Designing a minibinder against a WXG100 family protein

The surface covered by this binder was a long, mostly helical face of a WXG100 family type VII secretion target from Pseudogracilibacillus auburnensis, or possibly of one domain of it. Aliphatic and aromatic side chains lined that face, with serines, threonines and charged residues among them. The 93-residue starting binder laid a long helix along it and met one end with two strands.

Target sequence: MDVIIDSKKLAEAKQIASNIETSIKRTEMYCGTLVSTVASSSWKGKSRDAFLSYIEIIEGYHKDLTSAVQLQTQALNNLERYINEFSKDNRVSRIRNL

Starting binder: DDDDFIIEVSVEDDDDISLTARVLDREKKVYALFLSLNPGFPIPFLFDDEEDFIRIANALRDFLISYPELLKKLRRLLRLLSRDGGEAREEAQ

This is the structural model for those sequences.
């Protein structure tokens, strides 16, 4: 398998991941607003509790997505670190010089 | 007019989440949110206070809309990464 990493692609992937993390925070804010709106309303009873439980299911999807994005961001950062360390490690340069 | 407040939101891509908010009977104060995680099985939530119904419907719409935008960005990222396997091997700086 060829490891040909386009540095522009890596930079674009990191930018998209950063934008995704921003979107995650905004979605969390909207979810908080929704829960607060329900809590401040006159809506009571089992229907309200069921609605909040249903929102919790959707929020669970969001948590799983958040975790996956954070792992992907960490992997992208690790890949960038490995590339930078590979460039600083002159073993490739020493081979060329031999 | 019994249906003068309608919110209809569906997530375009692979997400089955949809929301419909309707005034079913304004005189009897029956307002409904239909929320679905699966096509064909919306869950009804009934309200008897119009202000609560409107506020909650709008907050839920805003939450649900933010989710598909996140998925679109994630798909774009995954497509970008998946092209590493062969066709996008150009050494562009």
């Amino acid at each position: 398998m060829d490891v040909i990493i386009d540095s522009k692609k890596l930079a674009e992937a990191k930018q998209i991941a950063s934008n995704i993390e921003t979107s995650i925070k905004r979605t969390e804010m909207y979810c908080g607003t929704l829960v607060s709106t329900v809590a401040s309303s006159s809506w009571k009873g089992k229907s309200r509790d069921a609605f909040l439980s249903y929102i919790e299911i959707i929020e669970g999807y969001h948590k799983d997505l958040t975790s996956a994005v954070q792992l992907q961001t960490q992997a992208l950062n690790n890949l960038e670190r490995y590339i930078n360390e590979f460039s600083k490690d002159n073993r490739v340069s020493r081979i060329r010089n031999l | 007019d019994d249906d003068d407040f309608i919110i209809e939101v569906s997530v375009e891509d692979d997400d089955d989440i949809s929301l419909t908010a309707r005034v079913l009977d304004r005189e009897k104060k029956v307002y409904a949110l239909f929320l679905s995680l699966n096509p064909g099985f919306p869950i009804p939530f009934l309200f008897d206070d119009e202000e609560d119904f409107i506020r909650i419907a709008n907050a839920l719409r805003d939450f649900l809309i933010s989710y598909p935008e996140l998925l679109k960005k994630l798909r774009r990222l995954l497509r970008l990464l998946s092209r590493d396997g062969g066709e996008a091997r150009e050494e562009a700086q």

A script chose the edits, applying them each time to the best design so far. Every structure and outcome here came from computer prediction, and none from a measurement.

Variant 1. The binder with L74H was predicted to outbind the starting design. On the binder's helix, leucine had rested against target I20 and L65. Histidine kept both contacts and added a hydrogen bond to target Q72, suggesting that a ring with polar nitrogens suited this border between greasy and polar surface. A salt bridge from binder D84 to target K9 disappeared, yet the variant became the best design so far.

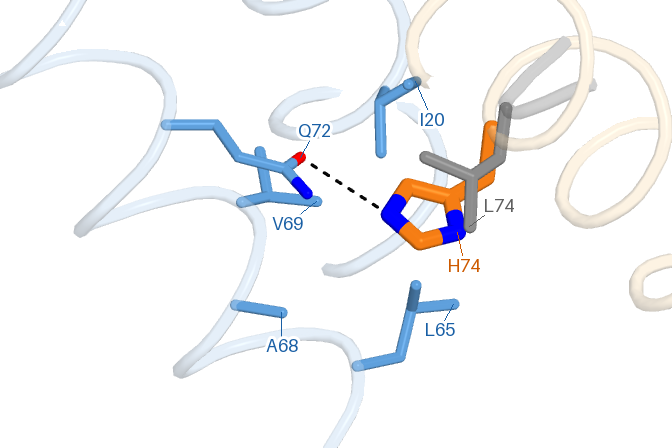
L74H near target I20, L65 and Q72, with the old side chain in gray, the new one in orange and target residues in blue. The close-ups each come from a single predicted structure, whose polar contacts are dashed; some don't hold up in repeat predictions, and the text doesn't count them.

Variant 2. Computed binding placed F41P level with the best design so far. Position 41 lay in a binder loop, where neither phenylalanine nor proline kept up any contact with the target, which probably explained the indifference. The edit was not kept.

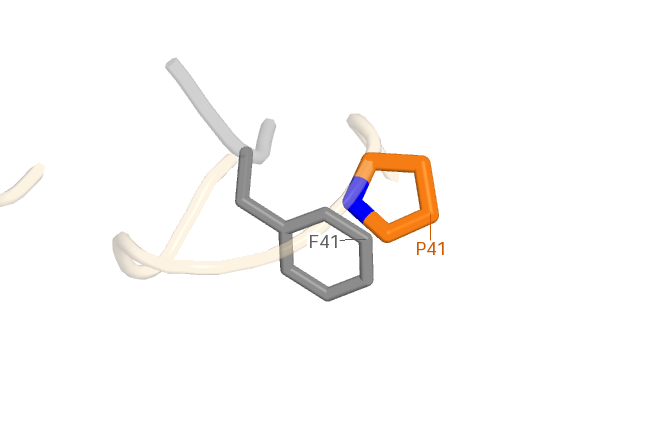
F41P, with no target residue near enough to be drawn.

Variant 3. After L37E and L60F, the binder was expected to bind much as before. On the binder's second strand, glutamate traded leucine's nonpolar contacts with target Y54 and I58 for a hydrogen bond to Y54. On the helix, phenylalanine kept target L34 and F51 and also reached Y54 and I55, while binder I43 and F45 lost touch with Y54. Gains and losses may have cancelled, and neither edit was kept.

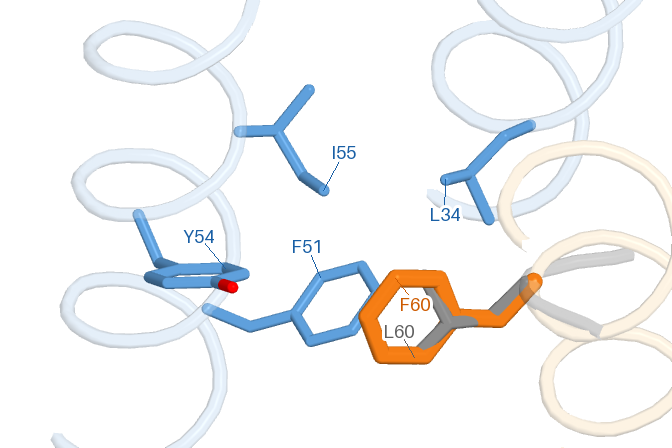
L60F among target L34, F51, Y54 and I55.

Variant 4. The predicted outcome of D52S with R83E was a loss of binding. Aspartate on the binder's helix had touched target S41 and hydrogen-bonded to both the backbone and side chain of S42, whereas serine retained just the side-chain bond. In a binder loop, E83 replaced a like-charge encounter with target K9 by a salt bridge. The weakened hold on the target's loop seemed the likelier culprit, though neither edit was tried alone. Both were dropped.

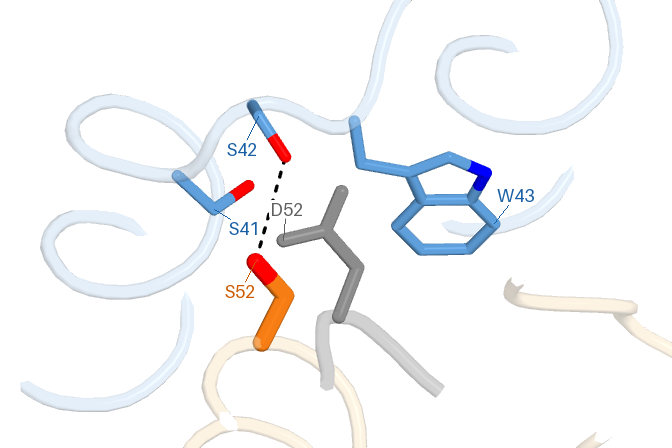
D52S beside target S41, S42 and W43.

Variant 5. F45M gave what was predicted to be a far poorer binder than the best design so far. Phenylalanine on the binder's third strand had nestled among target W43, A50, F51 and Y54. With methionine, the binder could not be placed reliably on the target, so no new contacts could be read. A flexible chain was presumably no substitute for a flat, nonpolar ring in this aromatic cluster, and F45 stayed.

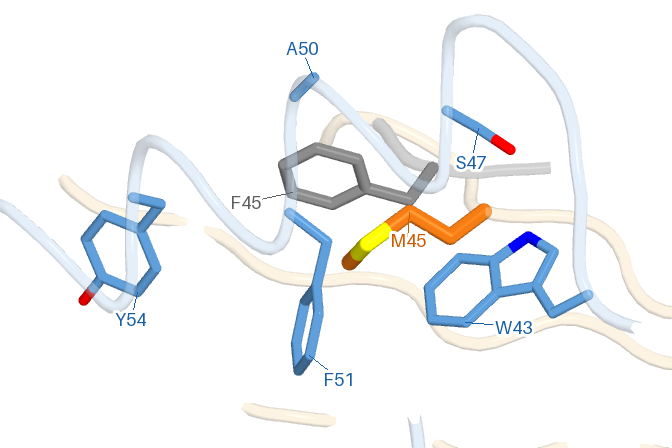
F45M with target W43, A50, F51 and Y54.

Variant 6. With F41P and L60A, the modelled association seemed to improve. Proline again stayed clear of the target, and alanine kept target L34 but gave up F51. Nearby, binder F63 gained target I55, and binder Y67 gained Y61. Since F41P alone had made no real difference, L60A was the probable cause, perhaps by giving the helix room to settle, although the much larger phenylalanine had been tolerated alongside L37E. Both edits were carried forward.

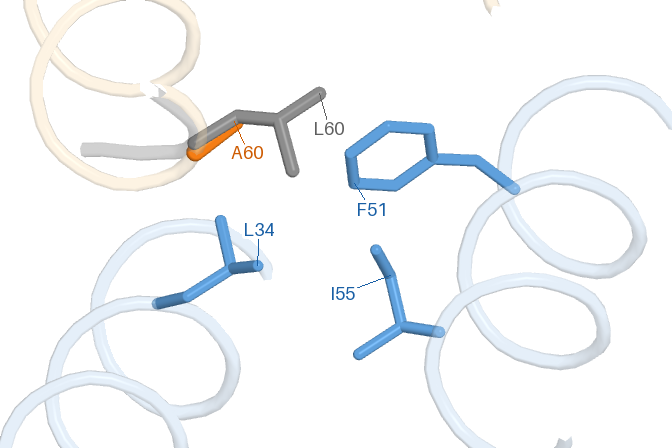
L60A near target L34, F51 and I55.

Variant 7. The binder with R83Q and D84E was predicted to match the best design so far. Neither of these binder loop positions had held a lasting contact in that design. Glutamine now grazed target K9, while glutamate lay against K9 but also came near the like charge of target D6. These marginal contacts apparently added little, and the edits were set aside.

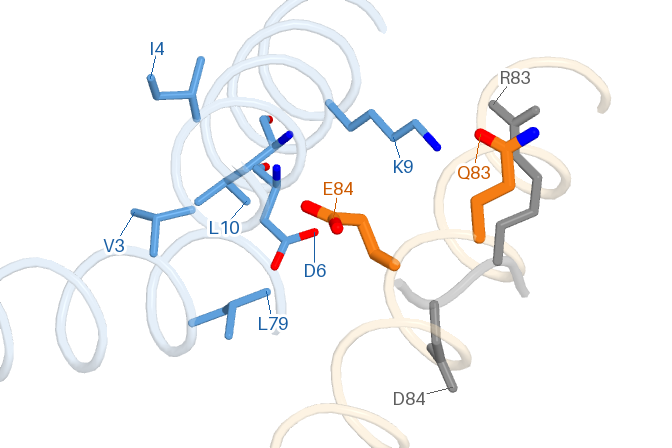
R83Q and D84E near target D6 and K9.

Variant 8. The computation put Y67H on a level with the best design so far. Tyrosine on the binder's helix had leaned on target Y61 and H62 and hydrogen-bonded to their backbone. The shorter histidine kept only the contact with H62. The contacts did not explain why that loss cost so little, and tyrosine was retained.

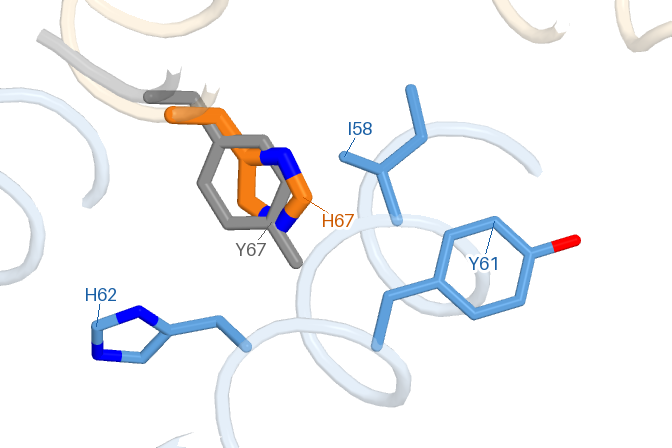
Y67H beside target I58, Y61 and H62.

Variant 9. After L35K and F45Y, the binder was expected to bind far more loosely. Lysine on the second strand lost leucine's contact with target Y54. Tyrosine kept target W43 and reached S47, but left A50, F51 and Y54. The binder shifted, and its L37 and I43 also came away from Y54. A charge and a hydroxyl probably suited this nonpolar patch poorly, though their shares could not be separated. Both edits were discarded.

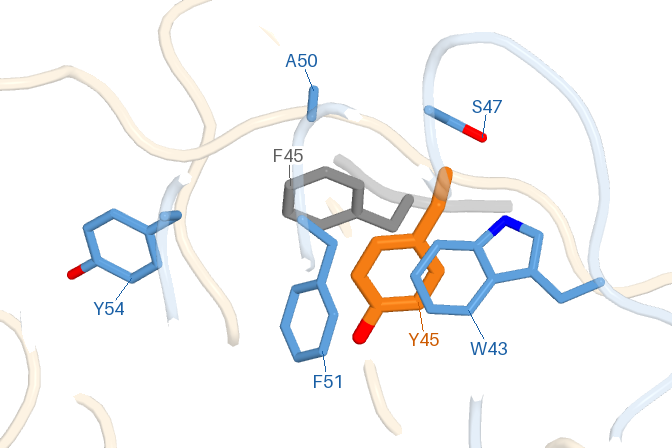
F45Y with target W43, S47, A50, F51 and Y54.

Variant 10. The computed outcome of D49N with E91D was no real change in binding. Binder loop residue 49 only brushed target S42, whether charged or neutral, and residue 91, in the binder's tail, had no persistent partner in either form. Such peripheral positions presumably had little to offer, and neither edit was kept.

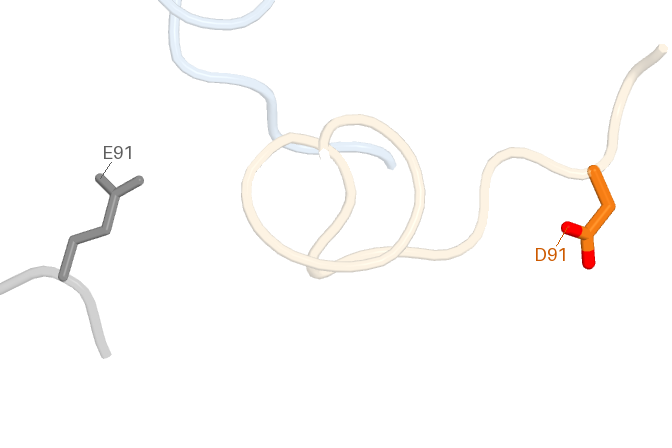
E91D, with the old binder laid onto the new pose and no target residue near enough to be drawn.

Variant 11. L80N and A88V yielded a binder predicted to be on par with the best design so far. Near the end of the binder's helix, asparagine kept leucine's contact with target A13 but lost E12. In the tail, valine lost alanine's faint touch on target D6. This end of the interface seemed to depend little on nonpolar bulk at position 80, and the edits were left behind.

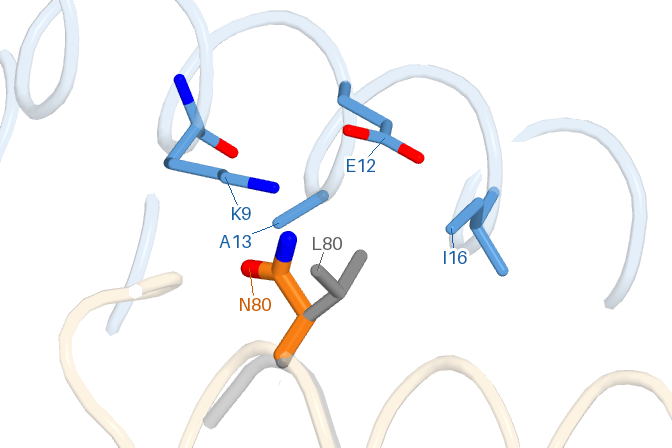
L80N near target K9, E12, A13 and I16.

Variant 12. With F63D, the predicted association deteriorated sharply. From the middle of the binder's helix, phenylalanine had spanned target T27, Y30, C31, I55 and I58. Aspartate touched Y30, C31 and L34 but reached neither isoleucine. It likely left a hollow and put a charge in largely nonpolar surroundings, where shedding water is costly. F63 stayed.

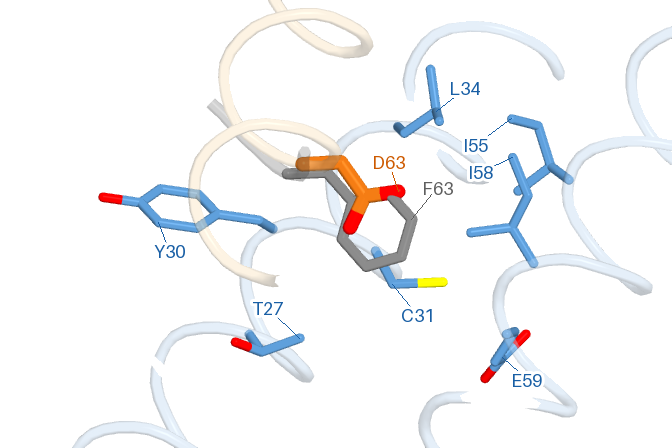
F63D among target T27, Y30, C31, L34, I55 and I58.

Variant 13. The binder with Y67H and K73E was computed to bind about as well as the best design so far. Histidine again kept only target H62. Further along the helix, glutamate preserved lysine's contact with target I20 but lost its hydrogen bond to S23. As Y67H alone had been neutral, that bond and the positive charge both appeared dispensable. Neither edit was adopted.

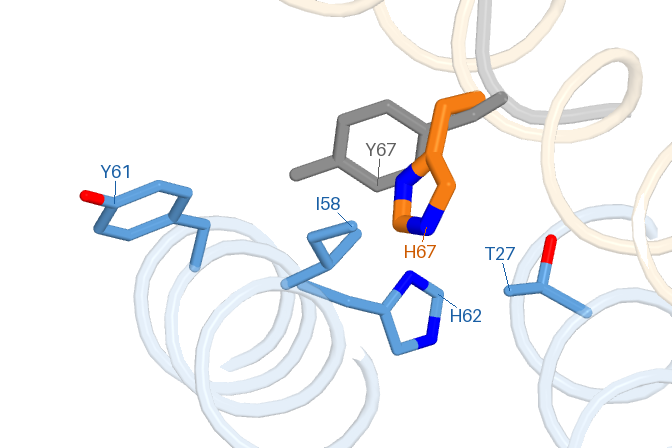
Y67H with target T27, I58, Y61 and H62.

Variant 14. The prediction for K73G with H74F fell below the best design so far. Glycine lost the bond to target S23 and scarcely reached I16 and I20. Phenylalanine kept target L65 and V69 but lost I20 and the hydrogen bond to Q72. Thinner coverage of I20, the missing Q72 bond or glycine's tendency to loosen a helix could each have contributed. Both edits were dropped.

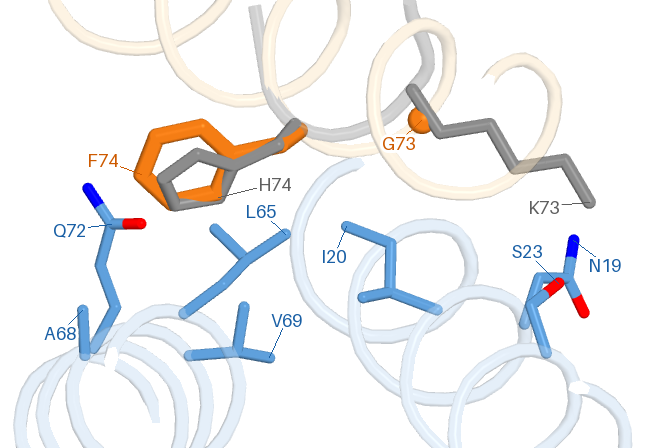
K73G and H74F near target I20, S23, L65, V69 and Q72.

Variant 15. After S66A and L70T, both on the helix, the binder was expected to bind more tightly. Serine had hydrogen-bonded to target T27, whereas alanine simply lay against T27 and Y30. Threonine gave up leucine's contacts with target I20 and I24, kept S23 and L65, and took over the hydrogen bond to T27. Binder F63 also gained target L34. The smaller pair may have fitted more snugly, but neither edit could be credited alone. Both were carried forward.

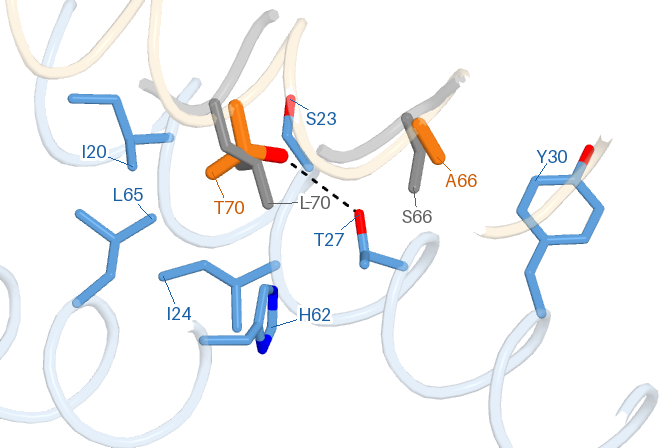
S66A and L70T near target S23, T27, Y30 and L65.

Variant 16. The modelled outcome of R83G was essentially unchanged binding. Neither arginine nor glycine at this binder loop position engaged the target steadily. A salt bridge appeared between binder R76 and target E12 without evident benefit, and the edit was not kept.

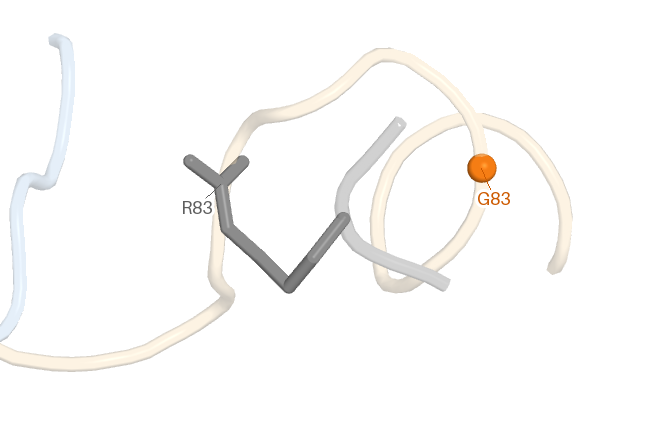
R83G, with the old binder laid onto the new pose and no target residue near enough to be drawn.

The best design overall was variant 15, carrying F41P, L60A, S66A, L70T and L74H. It was predicted to bind far better than the start, and its interface was modelled with confidence.

Final binder: DDDDFIIEVSVEDDDDISLTARVLDREKKVYALFLSLNPGPPIPFLFDDEEDFIRIANAARDFLIAYPETLKKHRRLLRLLSRDGGEAREEAQ

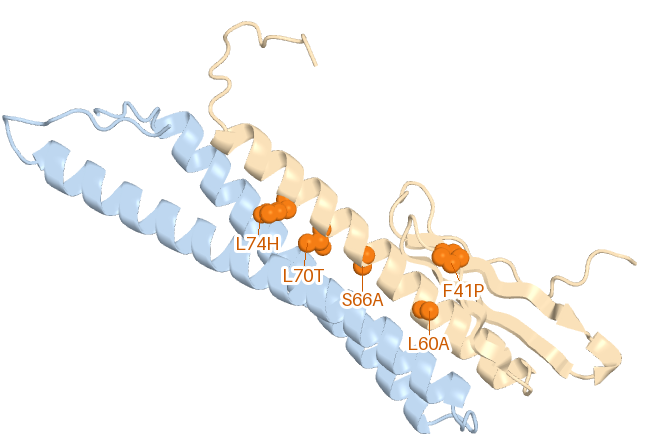
The final complex, with the target in pale blue, the binder in pale orange and the side chains that differ from the start as orange spheres.

For this target, the predictions favored two phenylalanine anchors: binder F45 among target W43, A50, F51 and Y54, and binder F63 between the target's Y30 and I58 helices. They also favored keeping nonpolar strand residues, such as binder L35, over target Y54, and probably binder D52 for its hydrogen bonds to target S42.

Around the helix anchor, the predictions favored small side chains: alanine at binder 60, and alanine at 66 paired with a threonine at 70 that bonded to target T27. At binder 74 they favored histidine, which combined nonpolar contact with a bond to target Q72. Binder positions 67 and 80 and the loop positions tried appeared forgiving, and new salt bridges brought no evident gain. The changes to avoid, by these predictions, were methionine at 45, aspartate at 63, added polarity at 35 and 45 together, and glycine at 73 combined with phenylalanine at 74.